# Mutations in a nanobody directed at an AhpD-family protein

The target is an alkylhydroperoxidase-like protein of the AhpD family, from the Bacteroidota/Chlorobiota group.

Target sequence: MERCEAIRQTVQQKFGFVPQLFEELLRTNPAVAEAYLQAGAALQQGVLSPPEQQIVQLTVAAWNACHYCTAAHGTAALGMGLSPETVDAILEGRLPEDERLALLVEATRAVLERRGWLDEDALQKLEARGLDRAALYEIIALIGVKTITNYINHLAHTPVDEVFRPVTERTAYRRLVESTTV

Starting nanobody: EVQLVESGGGLVQAGGSLRLFCAASGFTVSDSSMSWLRQAPGKRREWVALIFKNDIILYADSVKDRFTISRDNAKNTVSLQMNSLKPEDTAIYFCARLELDSNFFGGLSISYWGQGTQVTVSS

Backbone model:
Amino acid sequence: MERCEAIRQTVQQKFGFVPQLFEELLRTNPAVAEAYLQAGAALQQGVLSPPEQQIVQLTVAAWNACHYCTAAHGTAALGMGLSPETVDAILEGRLPEDERLALLVEATRAVLERRGWLDEDALQKLEARGLDRAALYEIIALIGVKTITNYINHLAHTPVDEVFRPVTERTAYRRLVESTTV
Amino acid sequence: EVQLVESGGGLVQAGGSLRLFCAASGFTVSDSSMSWLRQAPGKRREWVALIFKNDIILYADSVKDRFTISRDNAKNTVSLQMNSLKPEDTAIYFCARLELDSNFFGGLSISYWGQGTQVTVSS
């Protein structure tokens, strides 16, 4: 299994540990792990800034109620200097106070809710607020990529890594988990 | 040319204390998220403490309430105060600079590692 071990070593070097999501992916289907990594690398060349991409990914994870990914992306958002109140708002289905972040959250939710069926009036309103088509296509790509891991984590019941505790200890996170427990 | 140099390791009796230092060059510690990790013999490297650039701090459960991470912006250093040391804390300790990227996965990646400093706790 030289390919799996090479991917594992890359992940270990990149993150300083092997996230539980990658343990599951590498055990079950390494091609999915590789596809996910390649898509992420390509999207780093996008038009959204790293904090903006993080907010979009957190929004998708909260929408899909992925316990793992909300913890991971919420922690990354805090680490990038975004406020705990912003993370909480997104986890609770509200809008952050920052106008640019609110725009991104609104656009992401609109795409998810309508399954991409945004009419011309909606598109014009987003553009008037500074969200052009290039950014919108990137949001759609992030929705697709994040949905891959969100759904896999639902099936696998992926344990949340300890390093994501800054989010798992928040009331907003605990309420999200409670609302989706069957 | 980023460099991280750890120091302060050594041999200490169980229950004792050590303070580790990480001297950084080529970047500003106050603008970075920093971490201490450790690797015990025969085990994978594990994180111990994180300090984000917005000063949010996180500890591994195994060291919570015993270890304290801090930074000294004037000296451009990160330190780890280790109290109530146990034999299980025996490891090589590494200072690391975190890169927070947009790459979807929590965004916590390590861009640079120091050479490490040995901490040995005798029973």

The site is mostly helical. The nanobody's CDR3 lies among target residues including Lys14, Phe15, Tyr36, Gly40 and Gln57. CDR2 meets target Leu78 to Met80, and the framework reaches target Glu23 and Glu162 to Arg165. Numbering is sequential along each chain.

All structures and binding outcomes here are computational estimates, and none has been measured. Each trial mutates the reference, meaning the best design so far, and is compared with it.

## Trial 1: S102G and N103T

With S102G and N103T in CDR3, the modelled interaction gets stronger, and both enter the reference. Gly102 gives up the serine's contacts with target Pro50 and Gln53, but its backbone now hydrogen-bonds to target Gln54 as well as Gln57. Thr103 adds a hydrogen bond to the backbone of target Gly40 and touches nearby Leu43. Either mutation could be responsible.

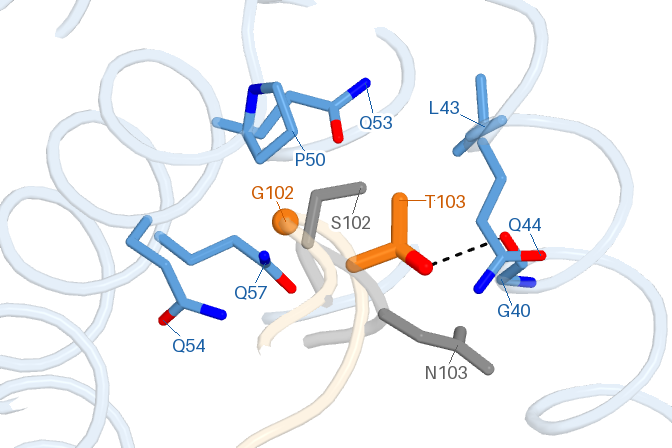
S102G and N103T near target Gly40, Leu43, Gln54 and Gln57, with old side chains gray, new ones orange and target residues blue. Here and below, any dashes link polar atoms that lie close in one sampled model; the text follows the consensus of the predictions, so the two can differ.

## Trial 2: T103Q and F104L

T103Q with F104L leaves predicted binding about the same, and the reference stands. Gln103 hydrogen-bonds to target Gln53 instead of Gly40. Phe104 had touched target Lys14, Phe15, Tyr36, Leu37 and Gly40, whereas leucine retains only Tyr36. The contacts do not explain why this costs so little.

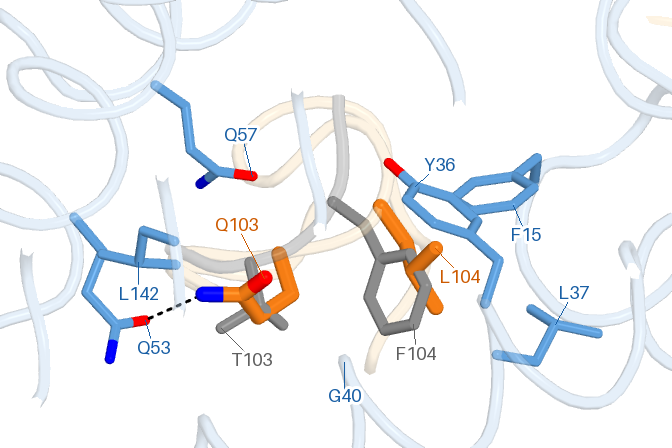
T103Q and F104L beside target Tyr36, Gly40 and Gln53.

## Trial 3: F105E and I110V

F105E and I110V bring a predicted gain and are carried forward. Position 105 trades nonpolar contacts with target Pro19, Phe22 and Phe164 for a hydrogen bond to target Tyr36 and a salt bridge to Lys146. Val110 preserves the backbone hydrogen bond with target Lys14. Satisfying polar groups in these otherwise hydrophobic surroundings plausibly helps, although neither mutation is tested alone.

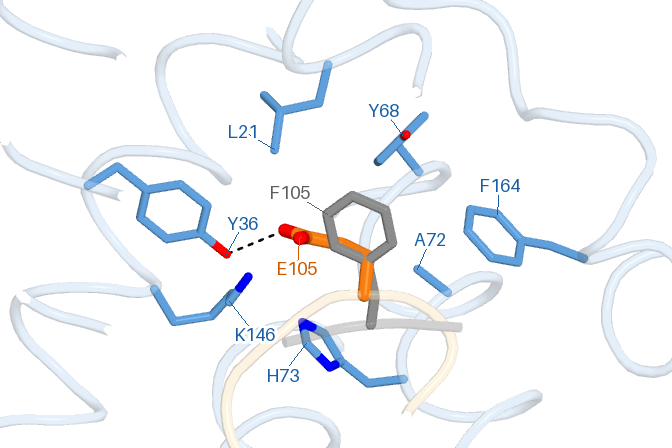
F105E with target Tyr36, Ala72 and Lys146.

## Trial 4: L100I and E105S

Combining L100I with E105S weakens the modelled interaction. Ile100 touches target Ala76 and Gly79 in addition to Met80. Ser105 hydrogen-bonds to target Tyr36 and Lys146 but cannot form a salt bridge, and the one between binder Arg44 and target Glu23 also disappears. Lost charge pairing may outweigh the added packing.

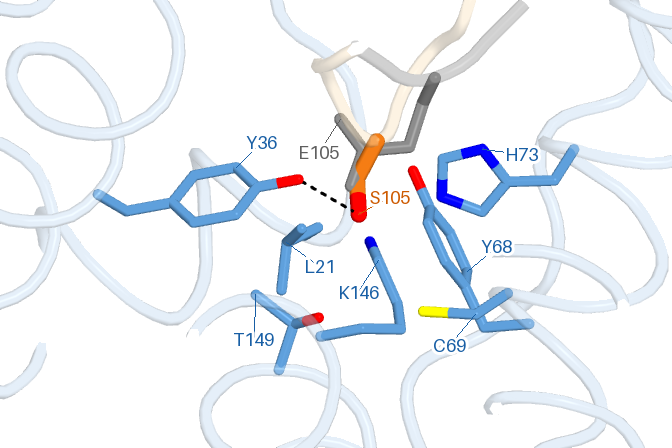
E105S near target Tyr36 and Lys146.

## Trial 5: T103V and G106N

The result of T103V and G106N is a predicted loss. Valine keeps threonine's packing but lacks a hydroxyl to bond with target Gly40. Asn106 rests against target Phe15, giving up glycine's backbone hydrogen bond with target Ala72. Binder Asp101 also loses its salt bridge to target Lys14, leaving several possible causes.

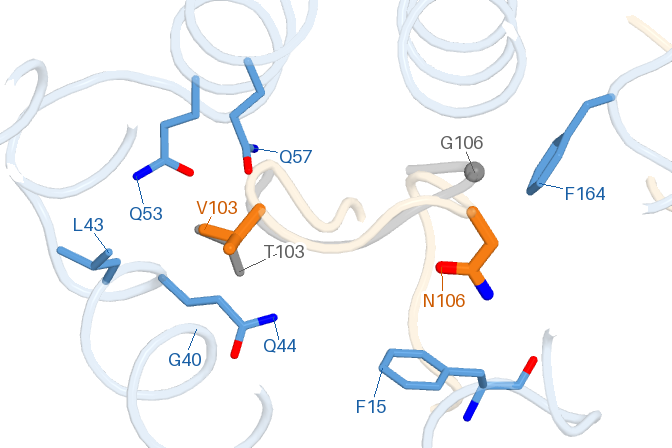
T103V and G106N among target Phe15, Gly40 and Leu43.

## Trial 6: F52Y and E105Q

Predicted binding holds steady with F52Y in CDR2 and E105Q, and neither is retained. Tyr52 contacts target Gly79 as phenylalanine did. Gln105 loses the salt bridge but still hydrogen-bonds to target Tyr36, and it meets target Pro19, Phe22 and Phe164. A long polar side chain may therefore serve here without a charge.

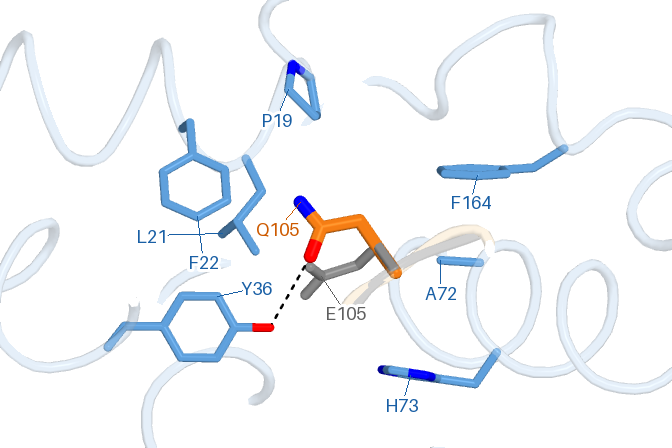
E105Q alongside target Pro19, Phe22, Tyr36 and Phe164.

## Trial 7: F104I and G107M

The modelled interaction gets weaker with F104I and G107M. Of the aromatic ring's broad contacts, Ile104 keeps only target Gly40. Met107 reaches target Phe15, Pro19 and Phe164, where glycine made little contact with anything. Meanwhile, binder Gly102 and Glu105 lose hydrogen bonds to target Gln54 and Tyr36, respectively, suggesting a less well seated loop.

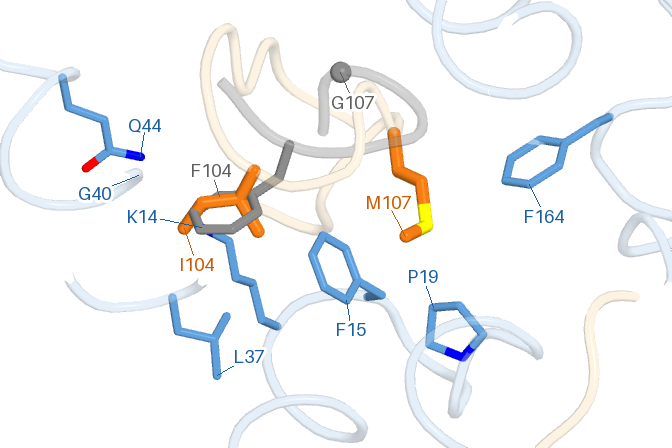
F104I and G107M with target Phe15, Pro19, Gly40 and Phe164.

## Trial 8: G107L

G107L alone produces a predicted loss. Leucine gains contact with target Thr75, Ala76 and Phe164, yet the backbone of binder Phe104 no longer bonds to target Gln54. Glycine's small size or backbone freedom may be worth more here than extra hydrophobic surface.

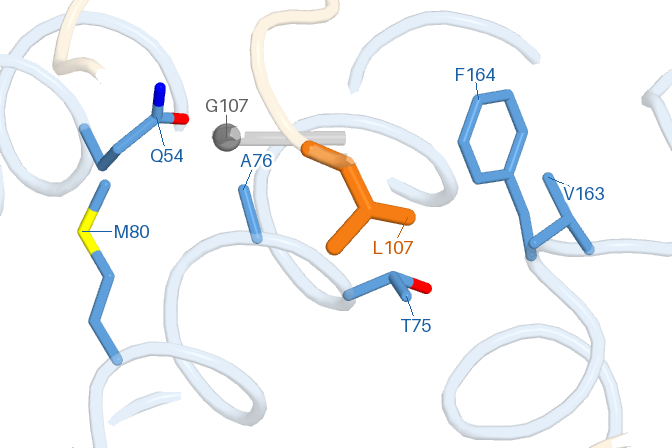
G107L beside target Gln54, Thr75, Ala76 and Phe164.

## Trial 9: D101S and T103N

Together, D101S and T103N make the modelled interaction much weaker. Ser101 lacks aspartate's salt bridge to target Lys14 and hydrogen bond to target Gln44. Asn103 still bonds to target Gly40 but leaves Leu43. The backbones of binder Gly102 and Phe104 both release target Gln54, so the disturbance appears to spread along the loop.

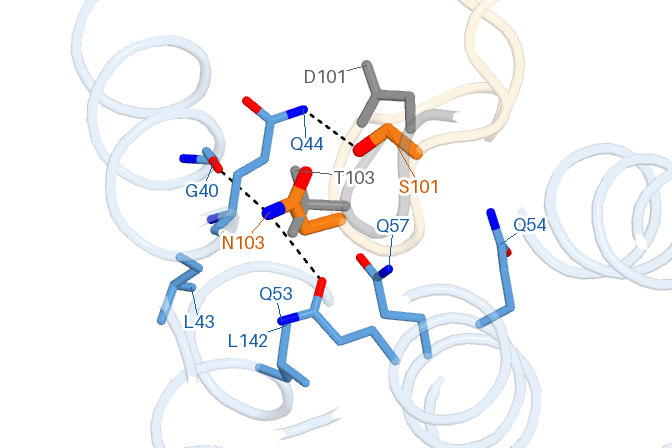
D101S and T103N near target Gly40, Leu43, Gln44 and Gln54.

## Trial 10: F52R and G107P

A large predicted loss follows F52R and G107P. The nanobody shifts on the target: position 52 leaves target Gly79 to bond with the backbone of target Gln44, Gly46 and Leu48, while Pro107 meets target Phe17. Framework contacts with target Glu23 and Val163 are lost. Either the new charge or proline's rigidity could drive the move.

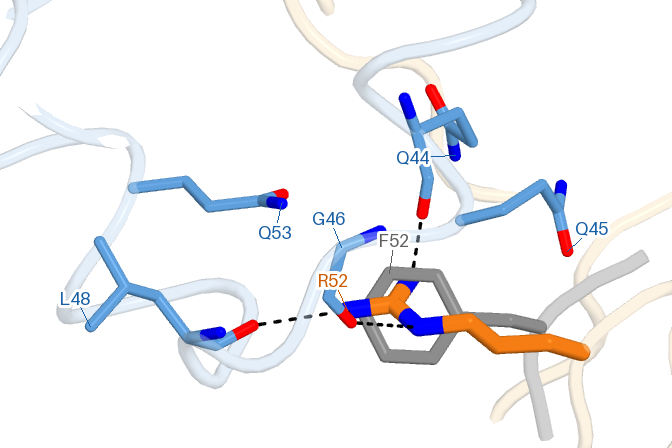
F52R with target Gln44, Gly46 and Leu48, the old binder superposed on the new pose.

## Trial 11: D101N and G102Y

D101N and G102Y sharply weaken the modelled interaction. Asn101 keeps only its backbone bond to target Gln54. Tyr102 lies against target Gln53 but forfeits glycine's backbone bonds to target Gln54 and Gln57, perhaps because the ring prevents a close approach.

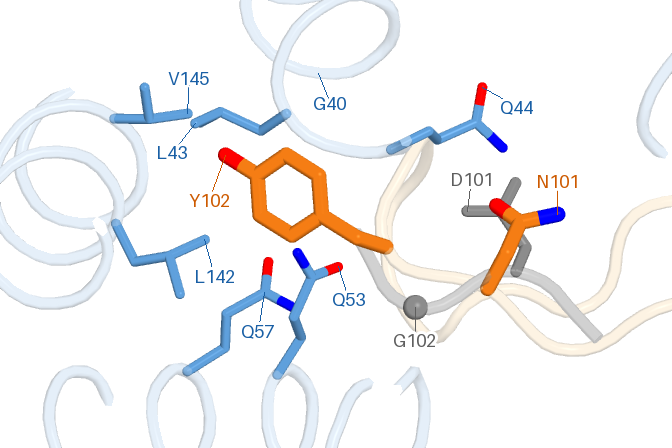
D101N and G102Y among target Gln44, Gln53 and Gln57.

## Trial 12: L100F and E105L

Pairing L100F with E105L gives a predicted loss. Phe100 spreads onto target Ala76 and Gly79. Leu105 finds hydrophobic partners in target Pro19, Leu21 and Phe22 but cannot make glutamate's polar bonds to target Tyr36 and Lys146. This fits a polar preference at 105, though L100F may contribute.

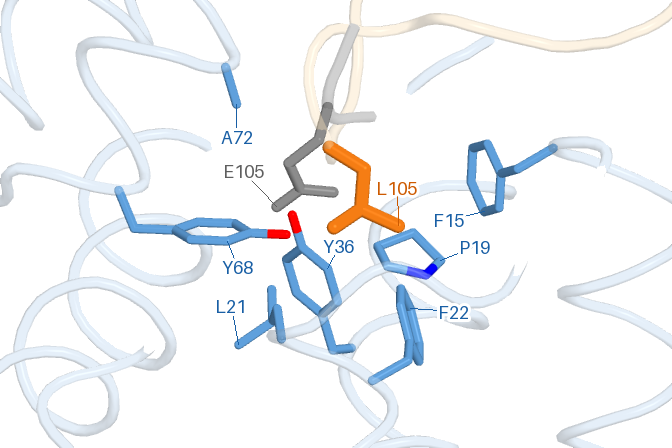
E105L near target Pro19, Leu21, Phe22 and Tyr36.

## Trial 13: F104L and G107Y

With F104L and G107Y, the modelled interaction is weaker. Leu104 retains only target Tyr36 and Gly40, losing the backbone bond to target Gln54. Tyr107 joins target Phe15, Phe22 and Phe164 and hydrogen-bonds to target Tyr68. As with methionine and leucine, added contact at 107 comes without a net benefit.

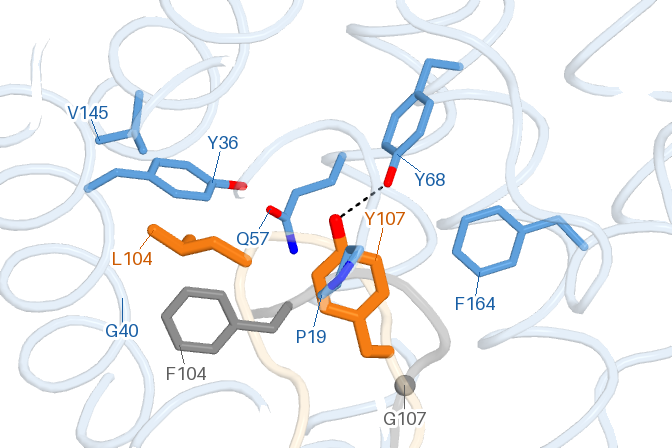
F104L and G107Y with target Tyr36, Gly40, Tyr68 and Phe164.

## Trial 14: I56A and L100F

I56A in CDR2 and L100F cause a large predicted loss. Ile56 only grazed target Leu78, but alanine has no stable contact, and binder Asn54 loses its hydrogen bond to that leucine's backbone. Phe100 touches target Gly79 and Met80. Ile56 may help position CDR2, although these modest changes do not fully explain the size of the loss.

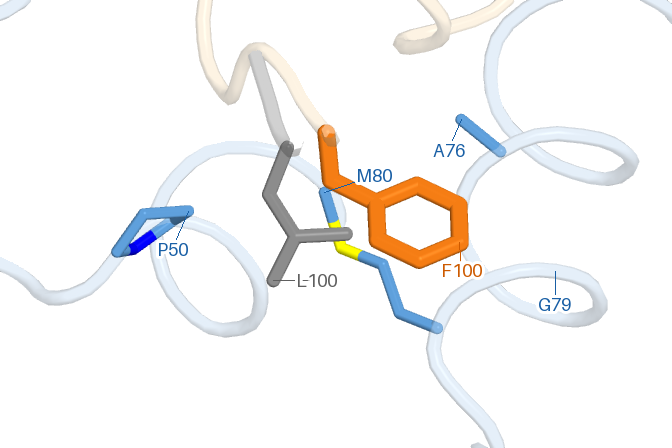
L100F beside target Pro50, Gly79 and Met80.

## Trial 15: G102D and G106R

The modelled interaction becomes far weaker with G102D and G106R. The variant cannot be placed reliably, so its contacts are unknown. The glycines had made backbone bonds to target Gln54, Gln57 and Ala72, and a charged replacement at either position may be hard to accommodate.

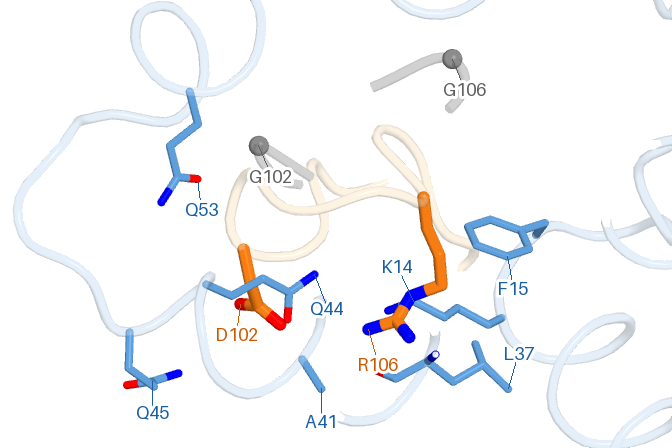
G102D and G106R overlaid on the earlier design's pose, near target Lys14, Phe15, Gln44 and Gln53.

## Trial 16: D101S

On its own, D101S makes no appreciable difference to predicted binding, and the reference keeps aspartate. Serine preserves the hydrogen bonds to target Gln44 and Gln54, so the lost salt bridge to target Lys14 seems dispensable. The loss in trial 9 therefore probably reflects T103N or the combination.

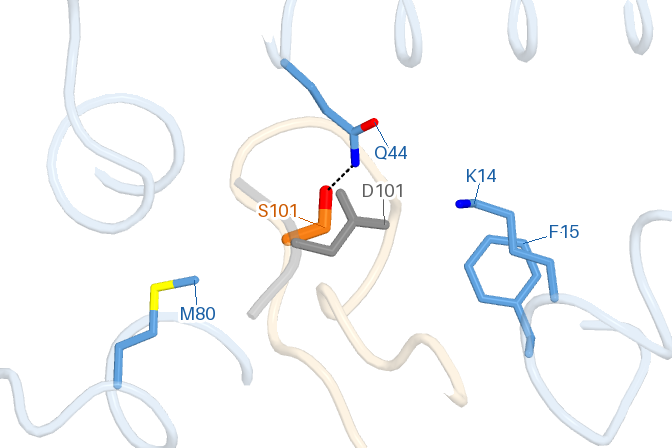
D101S alongside target Lys14 and Gln44.

## Trial 17: G106F

G106F yields a predicted gain and joins the reference. The backbone bond with target Ala72 gives way to ring contacts with target Phe15, Phe17 and Val163, and binder Tyr59 gains a backbone hydrogen bond to target Arg165. This hydrophobic patch plausibly suits phenylalanine better than the polar asparagine and arginine tried in paired mutations.

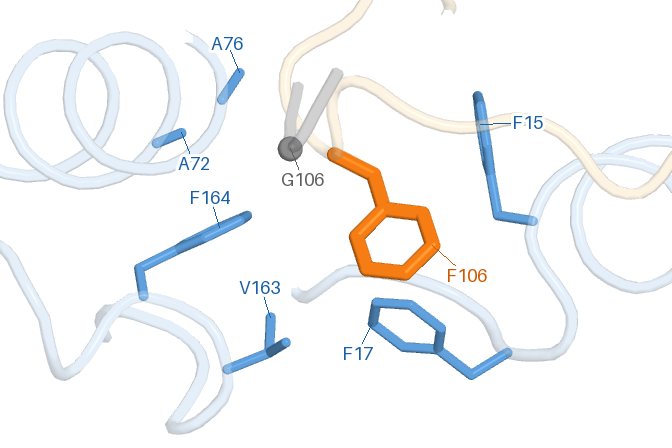
G106F among target Phe15, Phe17 and Val163.

## Trial 18: F104E and L108I

F104E with L108I greatly weakens the modelled interaction, and both are discarded. Glu104 forms a salt bridge with target Lys14 but loses target Phe22, Tyr36, Leu37 and Gly40. Position 108 only brushes target Phe15 before and after, so putting a charge in the ring's largely nonpolar site is the likelier cause.

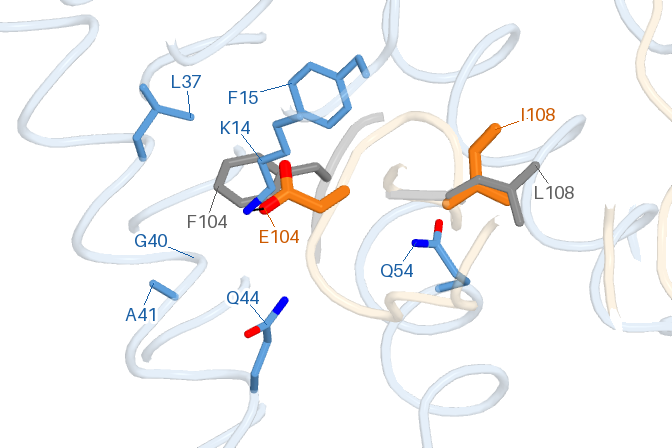
F104E and L108I near target Lys14, Phe15, Leu37 and Gly40.

## The design with S102G, N103T, F105E, G106F and I110V

The best design is that of trial 17. Its modelled interaction is far stronger than the starting nanobody's, and its interface is predicted with confidence.

Final sequence: EVQLVESGGGLVQAGGSLRLFCAASGFTVSDSSMSWLRQAPGKRREWVALIFKNDIILYADSVKDRFTISRDNAKNTVSLQMNSLKPEDTAIYFCARLELDGTFEFGLSVSYWGQGTQVTVSS

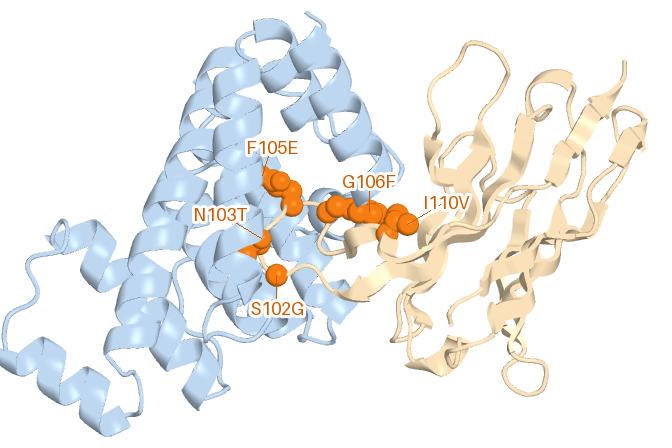
The final complex, with the target pale blue, the binder pale orange and side chains that differ from the start as orange spheres.

The predictions favor a CDR3 that combines close backbone contact with well-placed aromatic rings. Gly102 bonds to target Gln54 and Gln57, while Thr103 offers both packing and a hydrogen bond near target Gly40. Phe104 spans target Phe15, Tyr36 and Leu37. Phe106, the only gain isolated to one mutation, covers target Phe15, Phe17 and Val163. Position 105 appears to prefer a long polar side chain, glutamate or possibly glutamine, facing target Tyr36, whereas 101 accepts aspartate or serine. The backbone of Val110 holds target Lys14, and binder Asn54 and Ile56 seem worth preserving beside target Leu78.

The predictions disfavor replacing Gly107, even when that adds contacts. On the less certain evidence of paired mutations, they also argue against bulk or charge at 102, valine or asparagine at 103, an acid at 104, polar side chains at 106, and isoleucine or phenylalanine in place of Leu100.